# Antibody changes at a helix-and-strand site on an acetoin oxidoreductase subunit

An arginine on a target helix stands out at this site, meeting both antibody chains, while neighbouring strands offer a mix of polar and hydrophobic side chains. The target is acetoin:2,6-dichlorophenolindophenol oxidoreductase subunit alpha from Mirini, possibly a single domain of it, and the binder is an antibody Fv. All structures and outcomes here are computed, with no experimental check.

Target sequence: MAEKAAMRDIELTYELANPKGVDRVDRVLNTYKRKGSIENFSINEDEHKIFMRTSLAEPDVCKILKTCTKKVDVVHREETATQEAAPPAAPAGPAPPPAT

Starting design: VH: EVQLQQSGPELVKPGASVKISCKASGYTFTDYVMNWVKQSHGKSLEWIGNIVIVFNNASYNQKFKGKATLTVDKSSTTAYMELRSLTSEDSAVYYCTRGSQFDNSMDYWGQGTTLTVSS VL: DIVMTQSHKFMSTSVGDRVSITCKASQDVGDFLAWYQQKPGQSPKLLIYSASNRFTGVPDRFTGSGSGTDFTFTISSVQAEDLAVYYCQQGFSRRWTFGGGTKLEIK

In silico complex, binder last:
């Protein structure tokens, strides 16, 4: 039975060298979402902000984003305990529907 | 079981606005992304946008910015899409659909809401 | 935008036949590729995710293959209830995009 790692909500601002670079940011973050280390993320293009819920440490998040942005700054973080009595889960791609 | 129940068909005049609801049940609403998809008669599917519910943050296909507004009510586990300044080109079936957690596929779909815009 | 092309709008087949539907992406999408079935008068249903994985409850006759830009969806032995339009969809780059659909007709 695997326990979920502690999750945190992180809000970052970003700058792109090229305005089209938001597509690359999205693709990079989806790779980590697929692995399960980013549970959810959202990119607000108007405010140049990224919201994410992740088990990654903040330095690791920043390191990842620097591969696809010119600049990133954390502007807010909030510990979000994912310490509910979570059902056991094994990642295997998209979550299947509940049985029957 | 996962269910997405959409509001019923709408017949409206050009220039009006409409708000389509999507009631979710059978899963933890805030754990998933809700997408909205347009299907014009006899045509393919177009992604309108989505809302990441835990952050209450919507993202839009640029084609639909200014046309669509996505919101949620977490307490009623209901997602909404408002379409404004309707024209006949907005006549379509609209779906809410739940985003999968890992690959942006869409695993459960509402029954669809038919919107007819006619003068 | 990544354009998803299904080269055949219509395909005609018979019960028991093997049929393959193709989908080509204008850019490399890795394995972020899904297949949907839409039966007449119904909502789309997810069949295949991540290019090759069957969604829960999907019969074994439905398979997907490919990666990068070229993808194939196969029904190994078509049944009468497989009359539908089949769509591919990429989830790799924002503005998730769908193919134009392939309508499978049963003779």
């Amino acid at each position: 039975m695997a326990e979920k790692a502690a999750m945190r909500d992180i809000e970052l601002t970003y700058e792109l060298a090229n305005p089209k670079g938001v597509d690359r940011v999205d693709r990079v973050l989806n790779t980590y979402k697929r692995k399960g280390s980013i549970e959810n993320f959202s990119i607000n293009e108007d405010e140049h902000k990224i919201f994410m819920r992740t088990s990654l440490a903040e330095p690791d998040v920043c390191k990842i984003l620097k591969t696809c942005t010119k600049k990133v700054d954390v502007v807010h973080r909030e510990e979000t305990a994912t310490q509910e009595a979570a059902p056991p889960a094994a990642p295997a791609g998209p979550a299947p529907p509940p049985a029957t | 079981e996962v269910q997405l129940q959409q509001s019923g068909p709408e017949l409206v005049k050009p220039g009006a606005s409409v708000k389509i609801s999507c009631k979710a049940s059978g899963y933890t609403f805030t754990d998933y992304v809700m997408n909205w998809v347009k299907q014009s008669h006899g045509k393919s599917l177009e992604w309108i946008g989505n809302i990441v519910i835990v952050f209450n943050n919507a993202s839009y296909n640029q084609k639909f910015k200014g046309k669509a507004t996505l919101t949620v009510d977490k307490s009623s586990t209901t997602a909404y899409m408002e379409l404004r300044s309707l024209t006949s080109e907005d006549s379509a079936v609209y779906y809410c659909t739940r985003g999968s957690q890992f690959d942006n596929s869409m695993d459960y779909w509402g029954q669809g809401t038919t919107l007819t815009v006619s003068s | 935008d990544i354009v998803m092309t299904q080269s055949h709008k219509f395909m005609s087949t018979s019960v028991g036949d093997r049929v393959s539907i193709t989908c080509k992406a204008s850019q490399d999408v890795g394995d972020f590729l899904a297949w949907y079935q839409q039966k007449p008068g119904q909502s789309p249903k997810l069949l295949i995710y991540s290019a090759s994985n069957r969604f829960t409850g999907v019969p074994d006759r439905f398979t997907g293959s490919g990666s990068g830009t070229d993808f194939t969806f196969t029904i190994s032995s078509v049944q009468a209830e497989d009359l539908a339009v089949y769509y591919c969809q990429q989830g790799f780059s924002r503005r998730w995009t769908f193919g134009g659909g392939t309508k499978l007709e049963i003779k």

Numbering runs sequentially along each chain rather than following an antibody scheme. Initially, heavy-chain CDR-H2 lies against the target strands around N40, S42 and F51, while CDR-H3 and the light chain face the helical residues D26, R27, N30 and R34. Each candidate is built from, and compared with, the best design so far.

## Heavy-chain D31E

Heavy-chain D31E makes no appreciable difference to predicted binding and is not kept. This CDR-H1 aspartate sits near the like charge of target E39. The glutamate instead has a backbone hydrogen bond with target N40, but the pose shifts and heavy-chain N57 loses its bond to target N44. The gain and loss may cancel.

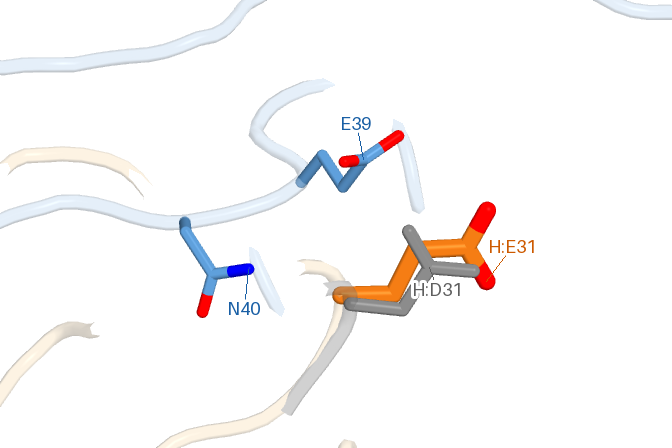
Heavy-chain D31E beside target E39 and N40, with the old side chain gray, the new one orange and target residues blue. Throughout, dashed lines are the polar contacts of just the one model drawn; a bond that most other predictions lack is treated as absent in the text.

## Heavy-chain S100Y and F102L

Heavy-chain S100Y with F102L produces looser predicted binding, and both are dropped. In CDR-H3, the serine grazes target K33, whereas the tyrosine finds no lasting contact. The phenylalanine rests against target R34, which the leucine only brushes. Losing an aromatic face against arginine may contribute, although the pose also shifts and neither change is tested alone.

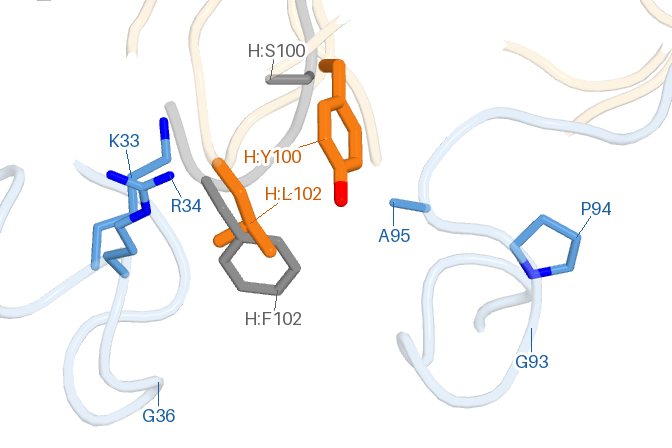
Heavy-chain S100Y and F102L, with target K33, R34 and G36.

## Heavy-chain G26E

With heavy-chain G26E, the binder is predicted to bind about as tightly, so the starting design stands. Neither glycine nor glutamate at this CDR-H1 position holds a contact with the target. The pose moves, but the added charge has no evident partner.

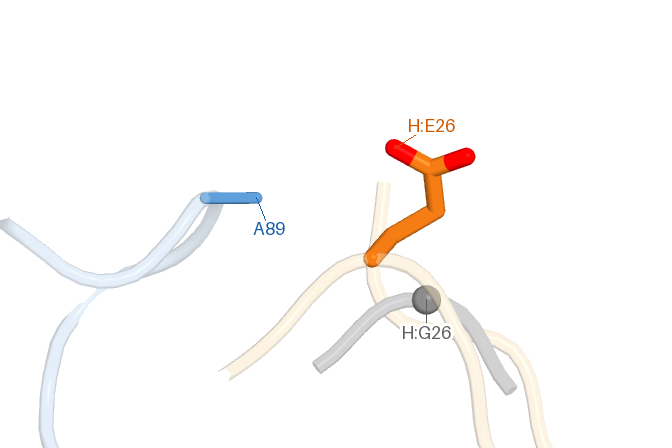
Heavy-chain G26E, with target A89.

## Heavy-chain G26A

The heavy-chain G26A form grips the target about as tightly in the model and is set aside. Alanine also makes no sustained contact, and the pose again shifts. Tolerance of both a methyl group and an acid suggests that this position contributes little.

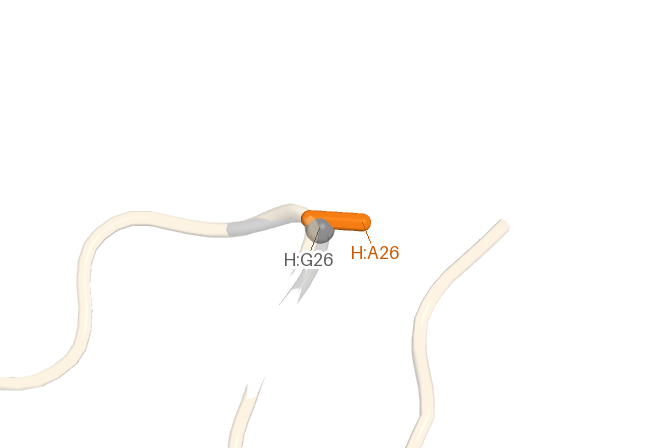
Heavy-chain G26A, with the old binder laid onto the new pose and no target residue near enough to draw.

## Heavy-chain F102K and light-chain F92R

Heavy-chain F102K with light-chain F92R brings a predicted gain in binding, and the pair enters the best design so far. Heavy-chain position 102 trades packing against target R34 for a backbone hydrogen bond with it. In CDR-L3, the new arginine lies against target R27 as the phenylalanine did, despite their like charges. The pose shifts, and light-chain R94 loses its salt bridge to target D26. These contacts do not readily explain the gain, and neither change can take sole credit.

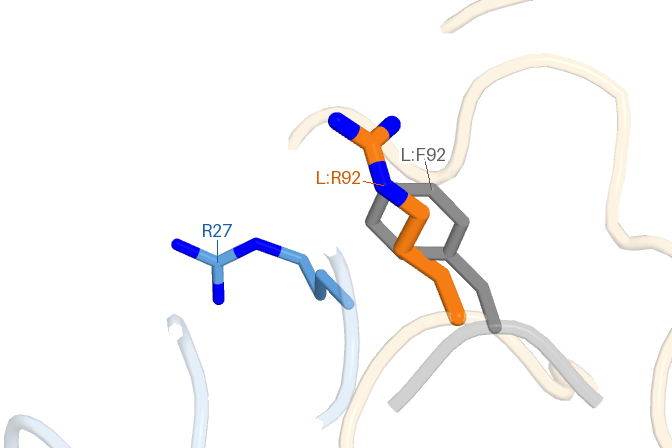
Light-chain F92R beside target R27.

## Heavy-chain Q101N

Heavy-chain Q101N produces tighter predicted binding and is carried forward. The CDR-H3 glutamine only skims target K33 and R34, while the asparagine settles against K33. The amide is retained on a side chain one carbon shorter, which suggests a better fit beside the helix.

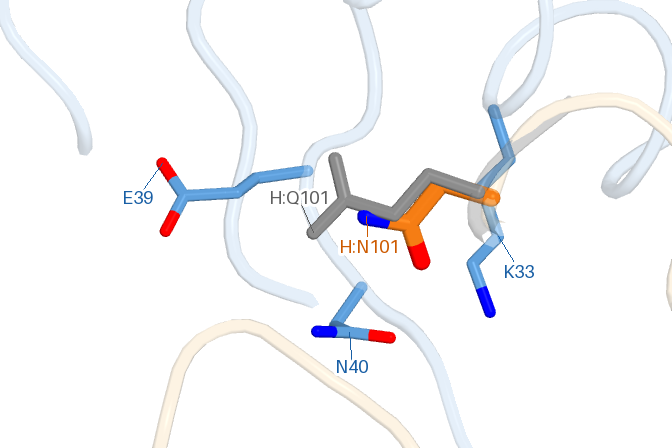
Heavy-chain Q101N, with target K33, E39 and N40.

## Heavy-chain D103L and N104R

With heavy-chain D103L and N104R, the binder is predicted to bind far less tightly, and the candidate is discarded. The aspartate lightly touches target R34 and the asparagine hydrogen-bonds to target N30. Neither replacement keeps a stable contact, and the binder adopts a different pose. Removing an acid and adding a bulky positive residue may suit this lysine- and arginine-bearing helix poorly, but the two effects cannot be separated.

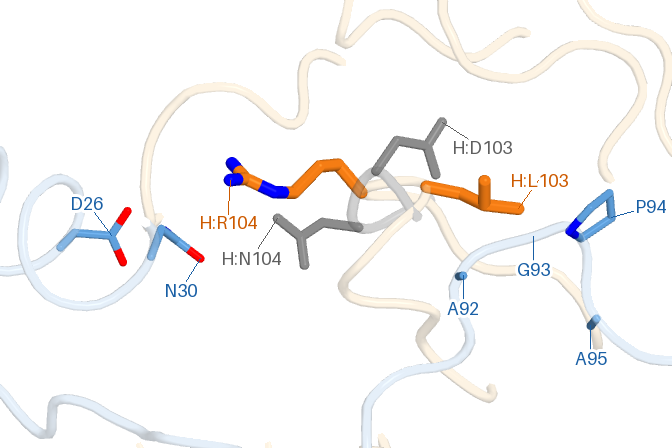
Heavy-chain D103L and N104R, with the old binder laid onto the new pose and target D26 and N30 among the residues drawn.

## Heavy-chain Y32N and light-chain R92F

The form with heavy-chain Y32N and light-chain R92F is expected to grip about as tightly and is not adopted. Heavy-chain position 32, in CDR-H1, has only marginal contact with target N40 either way. The restored phenylalanine lies against target R27 and adds a backbone hydrogen bond with target N30. Meanwhile, heavy-chain N101 exchanges packing on target K33 for a bond to target N40. Arginine therefore seems dispensable at light-chain position 92, at least in this pairing.

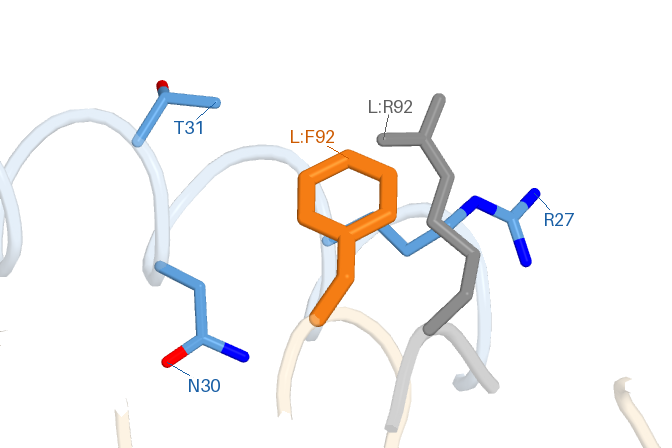
Light-chain R92F, with target R27, N30 and T31.

## Heavy-chain I53V and light-chain W96K

For heavy-chain I53V with light-chain W96K, the predicted consequence is stronger binding, and both join the best design so far. Heavy-chain position 53, in CDR-H2, has no persistent target contact before or after. The CDR-L3 tryptophan grazes target D26 and N30, and the lysine grazes only D26. Elsewhere, hydrogen bonds appear from heavy-chain N101 to target K33 and from light-chain R94 to the backbone of target I43. The benefit may be indirect, or may reflect a positive charge near target D26.

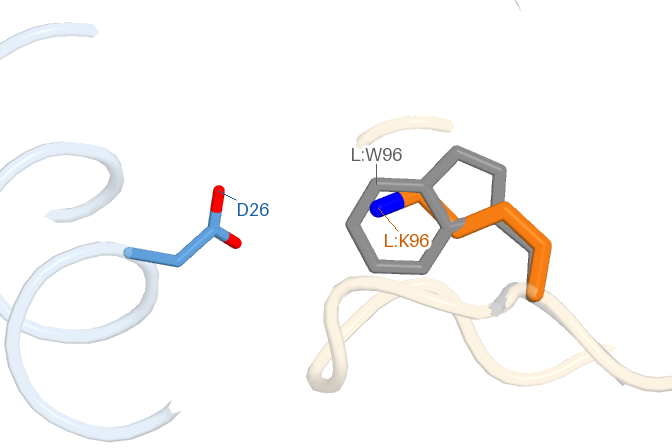
Light-chain W96K near target D26, with the old binder laid onto the new pose.

## Heavy-chain F55L and D103E

Heavy-chain F55L with D103E produces much looser predicted binding, so neither stays. The CDR-H2 phenylalanine spans target N40, F41, F51, M52 and R53. Leucine keeps F41, F51 and M52 but misses the other two, and the glutamate loses the aspartate's slight contact with target R34. The pose shifts, and a new salt bridge from heavy-chain K65 to target D46 does not compensate. Reduced coverage of the strands is a plausible cause, though the CDR-H3 change may share the blame.

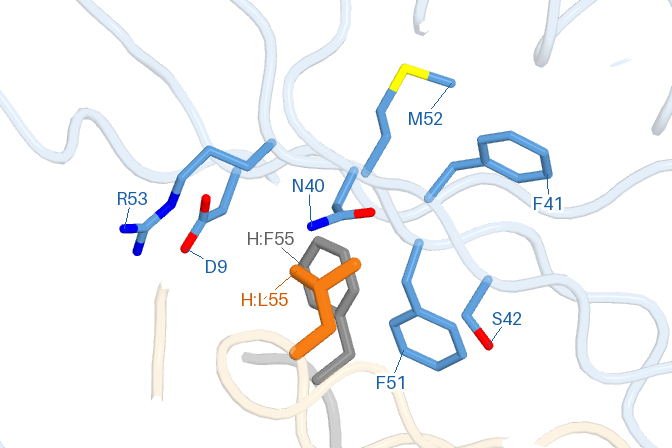
Heavy-chain F55L, with target N40, F41, F51, M52 and R53 among the residues drawn.

## Heavy-chain T28F and F55E

With heavy-chain T28F and F55E, the binder appears in the model to bind far less tightly, and both are rejected. The CDR-H1 threonine has no regular target contact, whereas the phenylalanine covers the strand patch. The candidate cannot be placed reliably, so its contacts are unknown. A carboxylate probably suits the patch around target F51 and M52 poorly, but that remains an inference from a paired change.

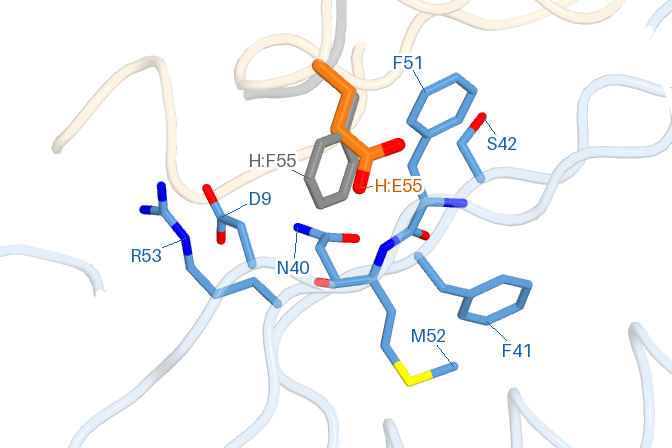
Heavy-chain F55E, with the variant laid onto the earlier design's pose near target F41, F51, M52 and R53.

## Light-chain F55Y

The light-chain F55Y form has about the same predicted grip and is not retained. This CDR-L2 position makes no durable target contact with either ring, so the added hydroxyl apparently has little to offer. The pose shifts and heavy-chain N104 loses its hydrogen bond to target N30, without an evident penalty.

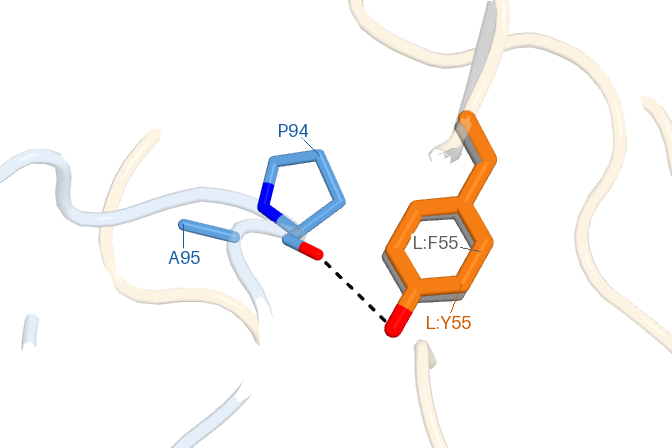
Light-chain F55Y, with the old binder laid onto the new pose and target P94 and A95 drawn.

## Heavy-chain N57Y

Heavy-chain N57Y leaves predicted complex formation essentially unchanged, and the asparagine stays. In CDR-H2, it hydrogen-bonds to target S42 and N44 and rests against S42 and F51. Tyrosine instead lies along target S42, I43 and N44 and bonds to the I43 backbone. As the pose shifts, heavy-chain V52, F55 and N101 lose some contacts, perhaps offsetting the ring's new ones.

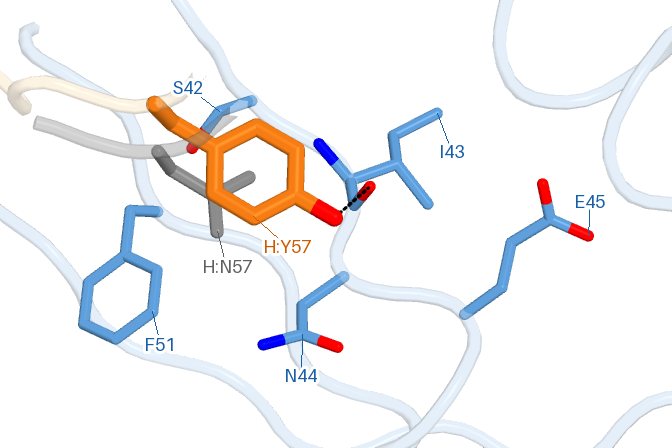
Heavy-chain N57Y, with target S42, I43, N44, E45 and F51.

## Heavy-chain Y32R and light-chain F32R

Heavy-chain Y32R with light-chain F32R produces roughly equivalent predicted binding, and neither is kept. The heavy-chain position still just brushes target N40. In CDR-L1, the phenylalanine lies against target R34, while the arginine leans on target N30 and brings a like charge near R34. Heavy-chain N104 loses its bond to target N30, but framework residue heavy-chain K65 gains a salt bridge to target D46, which may balance the costs.

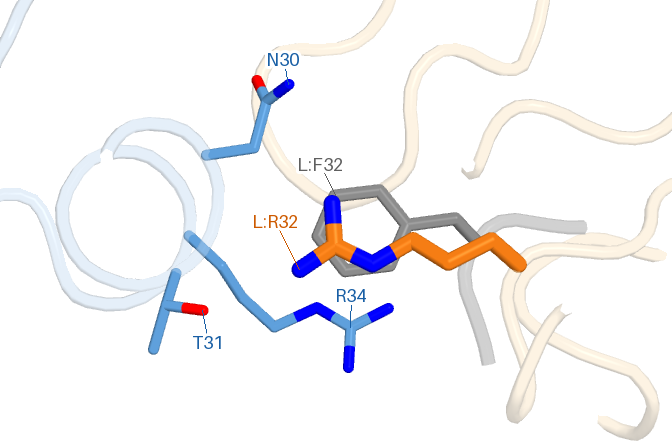
Light-chain F32R, with target N30, T31 and R34.

## Heavy-chain F55V and light-chain D31E

With heavy-chain F55V and light-chain D31E, the binder is expected to bind less tightly, and the pair is dropped. Valine reaches only target F51 and M52 of the phenylalanine's patch. In CDR-L1, the glutamate fails to keep the aspartate's salt bridge to target R34. The pose shifts, with CDR-H2 gaining bonds to target S42 while CDR-H3 loses those to target R34 and N30. Either change could account for the decline.

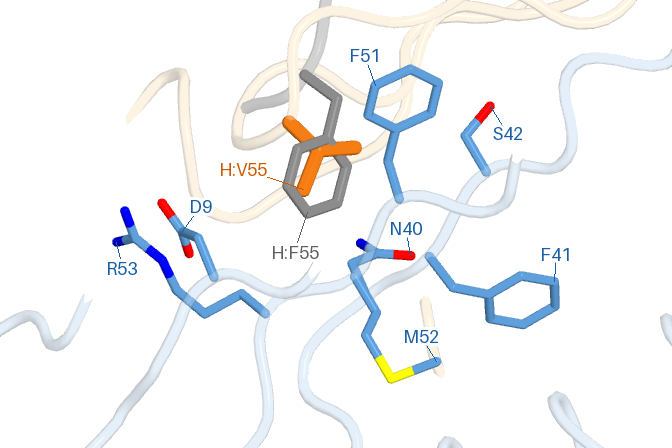
Heavy-chain F55V, with target N40, F41, F51, M52 and R53 among the residues drawn.

## The resulting design

The best design overall carries heavy-chain I53V, Q101N and F102K with light-chain F92R and W96K. Its predicted binding is far better than that of the starting design, and its interface is modelled with confidence.

Final design: VH: EVQLQQSGPELVKPGASVKISCKASGYTFTDYVMNWVKQSHGKSLEWIGNIVVVFNNASYNQKFKGKATLTVDKSSTTAYMELRSLTSEDSAVYYCTRGSNKDNSMDYWGQGTTLTVSS VL: DIVMTQSHKFMSTSVGDRVSITCKASQDVGDFLAWYQQKPGQSPKLLIYSASNRFTGVPDRFTGSGSGTDFTFTISSVQAEDLAVYYCQQGRSRRKTFGGGTKLEIK

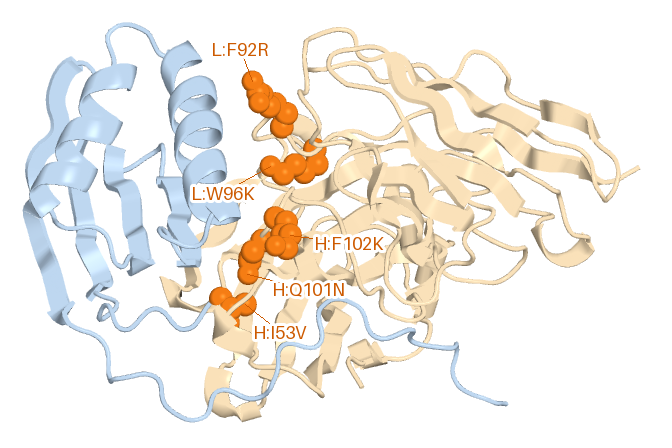
The whole final complex, with the target pale blue, the binder pale orange and side chains that differ from the start as orange spheres.

## What the predictions favor for this target

On the strands, the predictions favor a broad aromatic side chain at heavy-chain position 55, covering target N40, F41, F51, M52 and R53. Every candidate with leucine, valine or glutamate there loses predicted affinity, although each has a second change. Beside it, heavy-chain V52 supplies compact hydrophobic packing, and position 57 accepts asparagine or tyrosine, both able to pack and hydrogen-bond.

Along the helix, the favored design uses short polar residues: heavy-chain N101 against target K33, heavy-chain N104 at target N30, and light-chain D31 and S50 at target R34. Heavy-chain N101 is the only isolated improvement. Heavy-chain K102 adds a backbone bond with target R34, and light-chain F32 packs against it. Light-chain R94 supplies a long positive side chain for target D26 and E45, while light-chain position 92 can meet target R27 with arginine or phenylalanine.

The predictions argue against shrinking or charging heavy-chain F55 and against putting leucine and arginine together at heavy-chain positions 103 and 104. They also suggest caution in lengthening the aspartates near target R34, since both candidates with glutamate at heavy-chain 103 or light-chain 31 lose that residue's contact. The changes tried at heavy-chain 26 and light-chain 55, which lack lasting target contacts, offer no predicted benefit.